# Shaping a minibinder for a Pontibacter jacalin-like lectin domain

Our target was a jacalin-like lectin domain-containing protein from Pontibacter, possibly just one domain of it. The site we will look at brought together strands, loops and a short stretch of helix, with both nonpolar and charged side chains.

Here is the target sequence: MELLHWKQENLTSRKYTVSDENGVVGALAFKGWASNDADFSSERINLYFQRKGWLQHDVTICFKDEVIGMSKTSGFGKTTTTLVTGEQFTFGGKASDSSRDLFDEAGSSLMHFEQGSFSNSIGRISIARDIPELTKLLLVATGLYFKHLSQ

And here is the starting binder, 64 residues with two helices: MRKKTDEPSPADRRVLERLSEALEEATRRAARAGGGDRKRAMRNVRNAATFLNLYVSFIEDELV

The two are predicted to dock like this:
Amino acid sequence: MELLHWKQENLTSRKYTVSDENGVVGALAFKGWASNDADFSSERINLYFQRKGWLQHDVTICFKDEVIGMSKTSGFGKTTTTLVTGEQFTFGGKASDSSRDLFDEAGSSLMHFEQGSFSNSIGRISIARDIPELTKLLLVATGLYFKHLSQ
Amino acid sequence: MRKKTDEPSPADRRVLERLSEALEEATRRAARAGGGDRKRAMRNVRNAATFLNLYVSFIEDELV
């Protein structure tokens, strides 16, 4: 099990950093003061999240202007992300709970996102098993994106 | 997380297989596409190829 930490840098900046024991892994930053568009930046990859579709229900996940994944949100906060591989991941949690899970195709929790005991601006990401680094970065960014939107 | 290895992991190999399958399927659909579907079908081929190339670059960085 791998453990990462997230921190919201400033409520008005709407920026989150993610770190491990060796330092910053990446950062998610929402555009402007109210936009749901966001950039995830890291040493190895930069991603862009953009609201699309009719009624803006869809989110595209882009690398260098190419779509590599798409998320669709149903009622009650369940969001399914489908990568161009056909792999699907589901993000969800209870409305009364600040924690969220990202489930693999088998329905097992792959990542658990939670807030810290003393502050809503910090928390943890628990990763249940080894996963490829690119997939990990994609899912960390996606989970933080939808966790932010659920607040 | 950036540890060098001698070979791709079993998980990496599985993802590469999925990407190869996705690219093959996108290519077949583009070859069959007609009329108004052709541009979108070719875009899907490019999206699959881009993701494959990105994934390979991550694996390359982790091989010895």

A structure prediction model supplied every structure and outcome here, so please take the effects on binding as plausible guesses, none of them measured. A script chose the replacements, and each variant was made from the best design so far and compared with it. At the outset that was the starting binder, which the calculation could not place reliably on the target.

## 1. F58->E

Let's begin in the binder's second helix, where F58->E exchanged an aromatic ring for a negative charge. With the starting pose uncertain, I can't tell you what F58 touched. The calculation disfavored this variant, and it was set aside. It had no reliable pose either, so we can only suspect that a useful nonpolar surface had been lost.

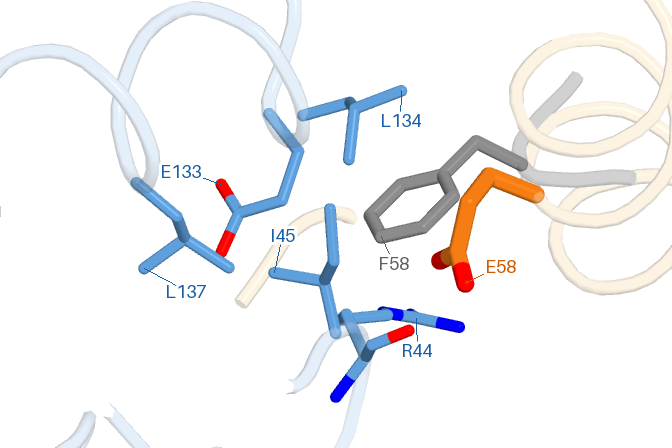
F58->E is shown with the old side chain in gray, the new one in orange, and target residues R44, I45, E133, L134 and L137 in blue. Only one of the repeated predictions is pictured each time, with dashes for its possible hydrogen bonds; the text follows the consensus of the predictions, so the two can differ.

## 2. T50->L

Two turns back along that helix, T50->L put leucine in place of a small polar residue whose partners were unknown. The replacement was disfavored. The binder's position remained unsettled, leaving no contacts to explain the result.

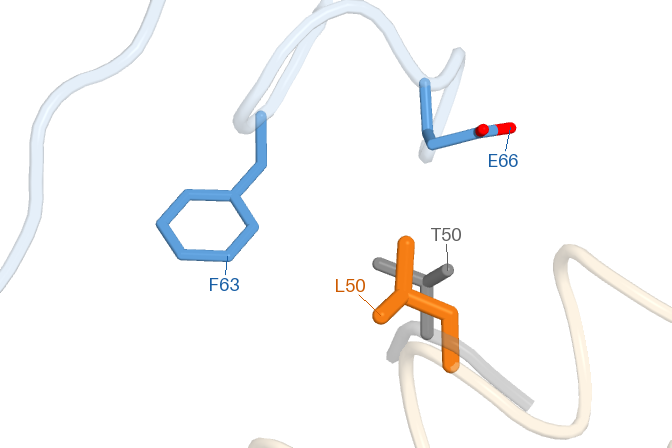
T50->L is shown with target residues F63 and E66.

## 3. D6->R

Now to the loop near the binder's N-terminus, where D6->R reversed a charge. No contacts could be assigned to D6. The calculation was indifferent, so the starting design stayed. R6 made no lasting contact with the target, which may be why its charge mattered so little.

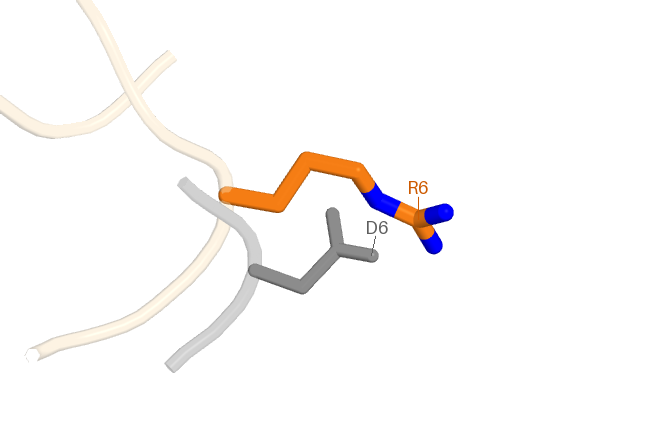
D6->R is shown with no target residue near enough to draw.

## 4. F58->V

F58->V kept this second-helix position nonpolar but made it smaller, with the partners of F58 still undefined. Valine was disfavored by the calculation. No trustworthy pose emerged, so any reason is a guess: perhaps the position needed the bulk of the ring, which neither valine nor glutamate supplied.

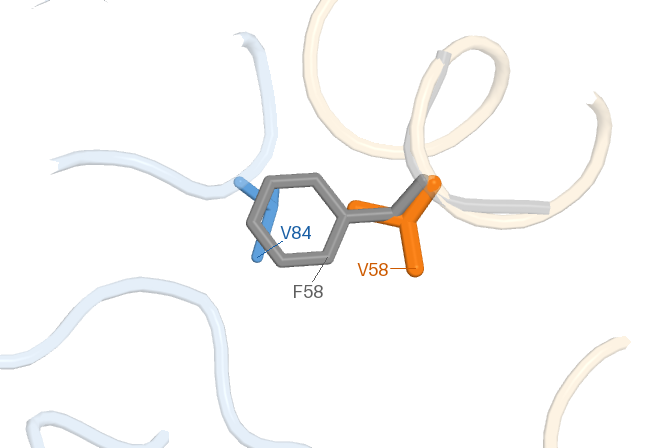
F58->V is shown with target residue V84, the old binder laid onto the new pose.

## 5. L54->P

One turn away, L54->P introduced proline in place of a leucine whose contacts were likewise uncertain. This variant came out disfavored, and it could not be placed with confidence. Proline lacks the backbone NH that helical hydrogen bonding requires, so it plausibly disturbed the second helix as well as removing a sizeable nonpolar side chain.

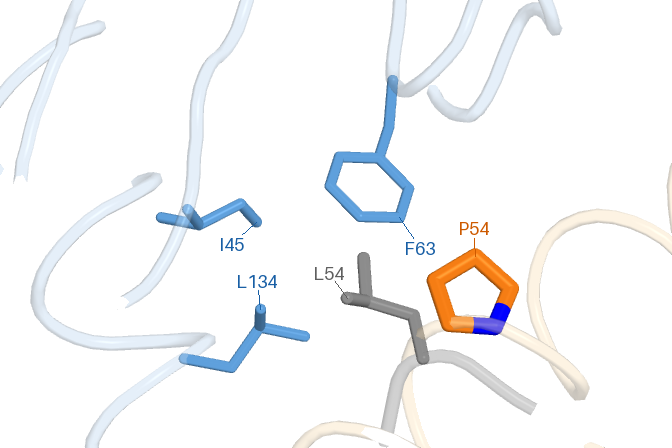
L54->P appears with target residues I45, F63 and L134.

## 6. N47->R

N47->R swapped a short amide in the second helix, with no known partner at this stage, for a long, positively charged side chain. It was neither favored nor disfavored, and N47 stayed. R47 did rest against the target's V67, but that contact apparently brought no net advantage.

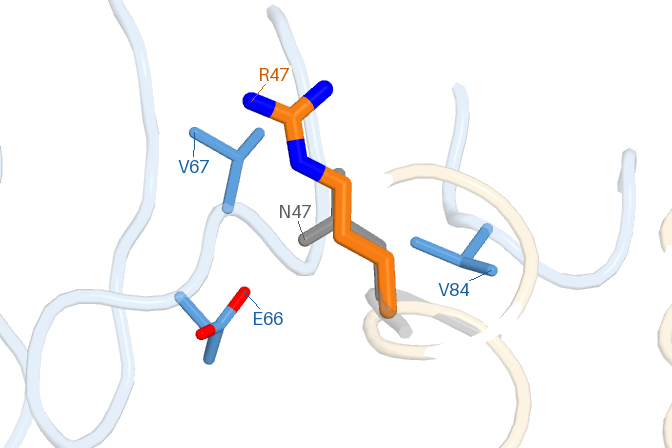
N47->R is shown with target residues E66, V67 and V84.

## 7. F58->Q

What about a neutral polar residue at position 58? F58->Q put an amide in place of the ring, whose contacts we still could not read. The calculation disfavored it and found no dependable pose. Since glutamine carries no charge, the common thread with glutamate and valine seemed to be the loss of phenylalanine itself.

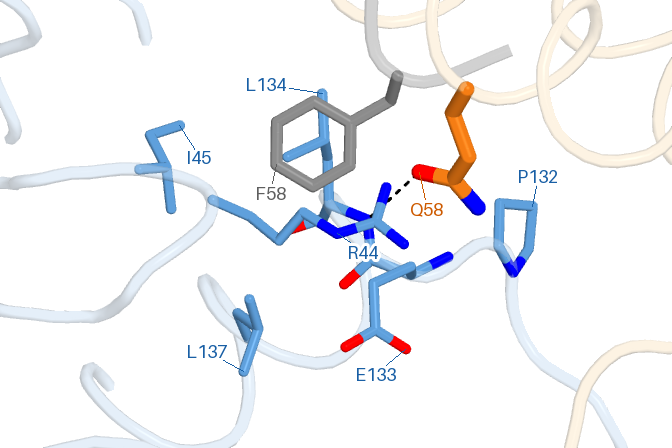
F58->Q appears with target residues R44, I45, P132, E133, L134 and L137.

## 8. F51->L

The second helix held another phenylalanine, also without assignable contacts, and F51->L replaced it with a smaller, aliphatic side chain. The calculation strongly favored this variant, which became the best design so far.

Now we had a pose to read. L51 nestled against the target's I68, on a strand, and V84, in a loop. My inference is that leucine fitted this nonpolar patch where the larger, flat ring could not, allowing the rest of the helix to settle onto the target. Both residues are hydrophobic, so the difference probably lay in size and shape.

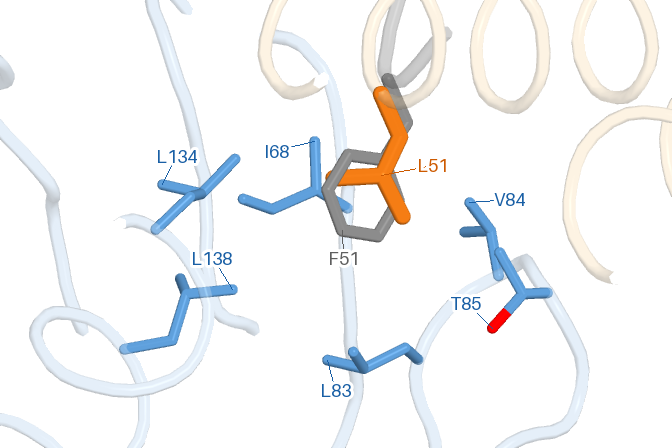
F51->L is shown among target residues I68, L83, V84, T85, L134 and L138.

## 9. F58->D

With L51 carried forward, F58->D introduced a short acidic side chain. This time we could see the ring's surroundings: F58 lay against the target's R44, I45, E133, L134 and L137, and its backbone made a hydrogen bond to R44.

Aspartate was strongly disfavored, and the binder no longer had a well-defined position. The ring had probably served as an anchor, covering nonpolar side chains that a small carboxylate would suit poorly. Bringing a negative charge toward the target's E133 may have added to the cost.

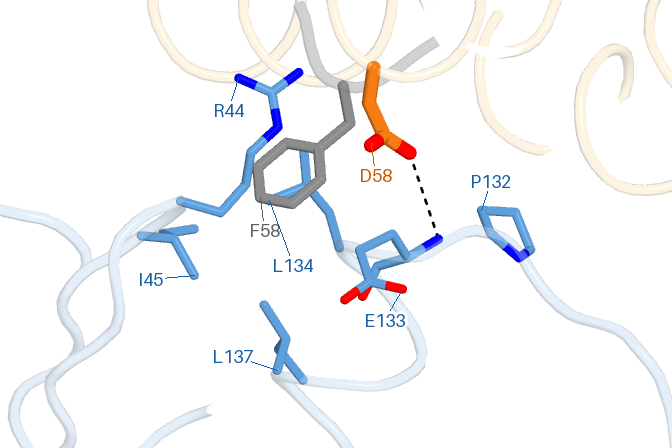
F58->D is shown with target residues R44, I45, P132, E133, L134 and L137.

## 10. D12->N

Over in the first helix, D12->N removed a negative charge while keeping nearly the same shape. D12 had only grazed the target's P132. The calculation favored the replacement, so it joined L51 in the best design so far.

N12 also just grazed P132, so its own contact didn't explain the gain. Elsewhere, the binder's D61 came against the target's R44, the binder's E62 was no longer close to the like-charged E133 of the target, and the hydrogen bond from the F58 backbone to R44 disappeared. Relief of charge repulsion was one possible reason, though an indirect one.

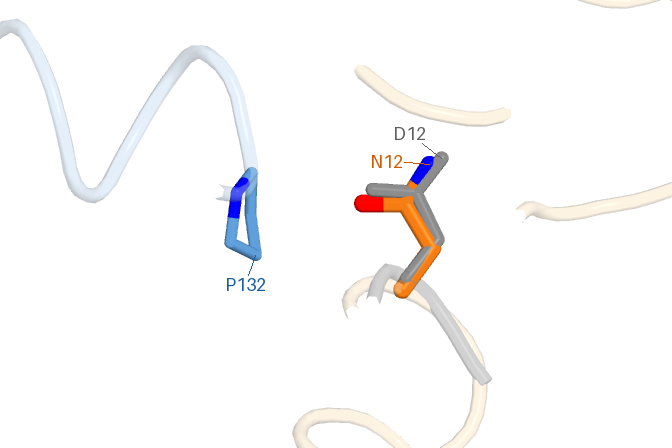
D12->N appears beside target residue P132.

## 11. L19->S

Further along the first helix, L19 leaned on the target's T85, and L19->S made it small and polar. This variant was favored and became the best design so far, now carrying L51, N12 and S19.

Serine hardly reached T85, but other binder residues gained contacts. R18 made a hydrogen bond to the backbone of the target's G86, N47 made one to the backbone of the target's V67, and L51 now touched T85. Perhaps leucine had propped the binder away from this loop, and trimming it let both helices sit closer. Notice that giving up a contact went along with better predicted binding.

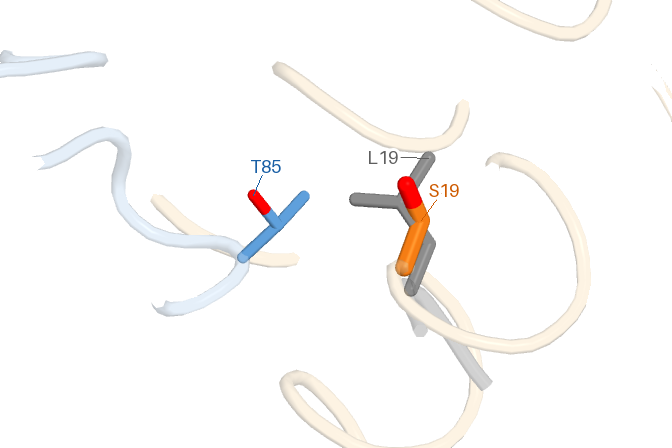
L19->S is shown beside target residue T85.

## 12. A11->L

Near the beginning of the first helix, A11 sat against the target's P132, and A11->L enlarged it. The calculation disfavored leucine, so alanine stayed.

L11 itself touched more of the target, spanning D130, I131 and P132, and the binder's L54 reached the target's I68. But the binder lost the hydrogen bond from R18 to the target's G86, along with the contacts of its Y55 with P132 and its D61 with the target's R44. The extra bulk likely nudged the binder out of a better overall fit.

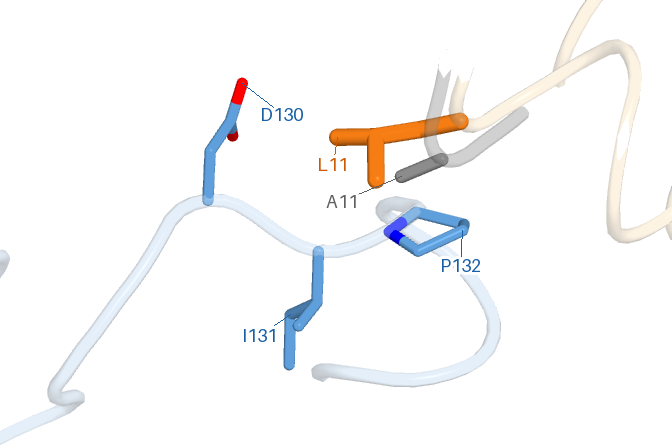
A11->L is shown with target residues D130, I131 and P132.

## 13. F58->E

F58->E came up again, now in a binder where the ring contacted the target's R44, I45, E133, L134 and L137. It was strongly disfavored by the calculation.

E58 formed a salt bridge with R44 and still touched E133, but no longer reached I45, L134 or L137. The binder's T50 gained a hydrogen bond to the target's E66, while its N47 lost the hydrogen bond to the target's V67, and its Y55 and D61 lost their packing against the target's P132 and R44. Apparently a salt bridge could not repay the lost nonpolar burial, a reading consistent with valine, glutamine and aspartate too.

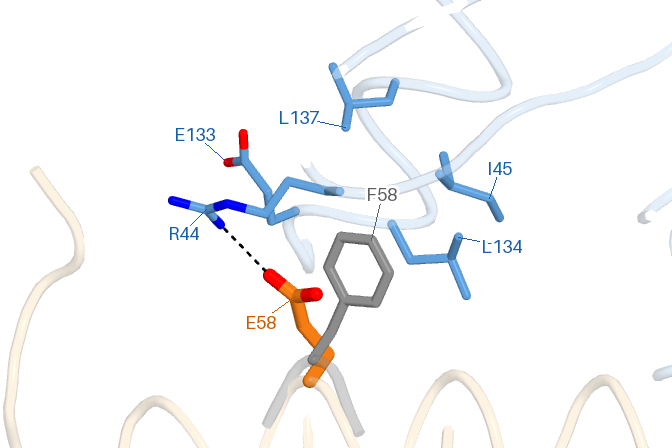
F58->E appears with target residues R44, I45, E133, L134 and L137.

## 14. N47->R

N47->R also returned in a new setting, with N47 now touching the target's V67 and hydrogen bonding to its backbone. The calculation had no real preference, and asparagine was retained. R47 lay along the target's E66 and V67 and made a salt bridge with E66, but lacked the backbone hydrogen bond. It looked like an even trade of one polar interaction for another.

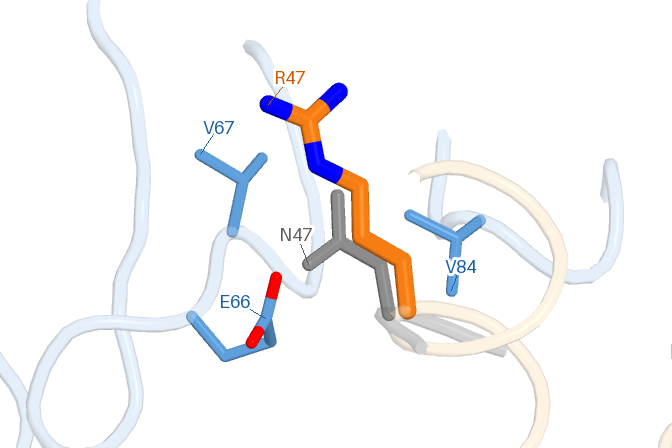
N47->R appears alongside target residues E66, V67 and V84.

## 15. R2->K

In the binder's N-terminal loop, R2->K exchanged one positive residue for another. R2 had no persistent partner on the target. The variant came out about level and was not kept. K2 found no partner either, and although the binder's T50 gained a hydrogen bond to the target's E66, position 2 seemed to contribute little to the interface.

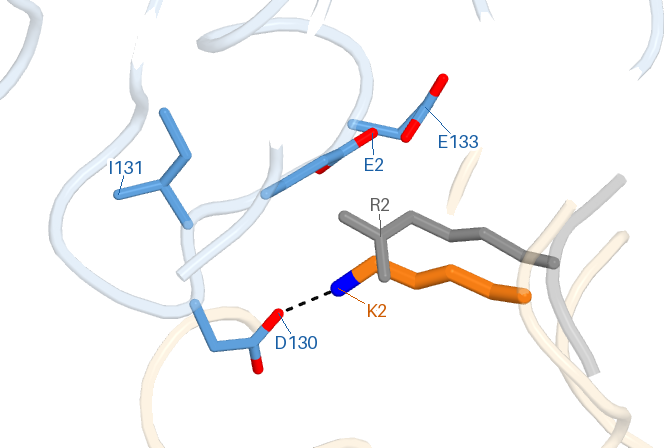
R2->K is shown with target residues E2, D130, I131 and E133.

## 16. N47->K

N47->K put lysine in place of the second-helix amide that hydrogen bonded to the backbone of the target's V67. The calculation neither favored nor disfavored it, leaving the best design so far unchanged. K47 touched the target's E66 and V67 with neither that hydrogen bond nor a salt bridge. Asparagine, arginine and lysine all contacted V67, so that shared packing may have mattered more than any particular polar bond.

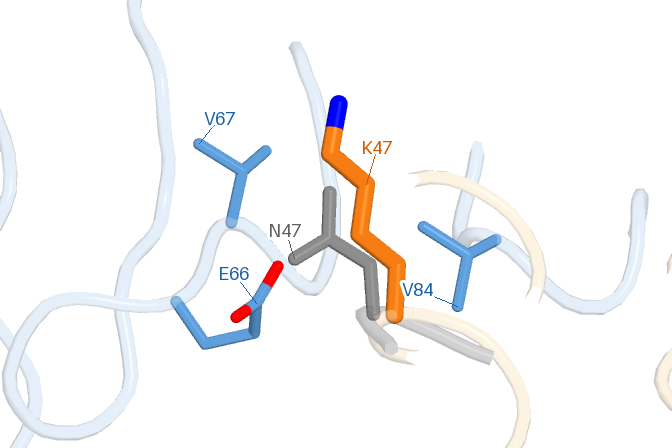
N47->K is shown with target residues E66, V67 and V84.

## 17. R46->E

Next door in the second helix, R46 rested against the target's E66, and R46->E reversed its charge. The outcome was essentially a tie, so arginine stayed. E46 sat close to the negative charge of E66, which you might have expected to carry a penalty. The contacts didn't explain this tolerance, although water may have screened the charges.

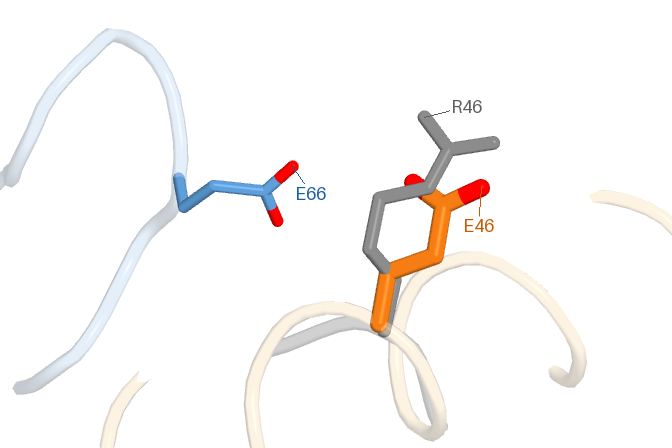
R46->E appears beside target residue E66.

## What the predictions favored

The best design overall came from variant 11 and combined F51->L, D12->N and L19->S. The calculation strongly favored it over the start and modelled its interface with confidence.

Here is its sequence: MRKKTDEPSPANRRVLERSSEALEEATRRAARAGGGDRKRAMRNVRNAATLLNLYVSFIEDELV

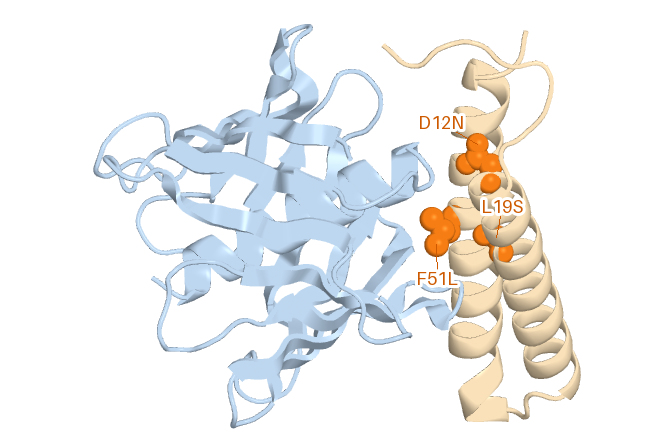
The whole final complex is shown with the target in pale blue, the binder in pale orange, and the side chains that differ from the start as orange spheres.

So what did this target want from a binder? The predictions favored a nonpolar face on the second helix, with side chains of well-matched size. Position 51 did much better with leucine than with phenylalanine, fitting against the target's I68, V84 and T85. Position 58 did best with phenylalanine, covering the target's I45, L134 and L137. Between them, the binder's L54 met the target's I45 and F63, while its Y55, never varied, touched the target's P132 and L134 and hydrogen bonded to T135.

On the first helix, the predictions favored small or neutral side chains: alanine at 11, asparagine at 12 and serine at 19. Polar contacts surrounded the core, including modelled salt bridges from the binder's R18 and D61 to the target's E105 and R44, respectively, though neither was tested directly. Binder positions 2, 6, 46 and 47 tolerated the replacements tried.

As for what to avoid, the predictions argued against smaller or polar residues at 58, proline at 54, and leucine at 11, 19 or 50. They favored keeping the aromatic anchor at 58 and leaving enough room elsewhere for both helices to settle against the target.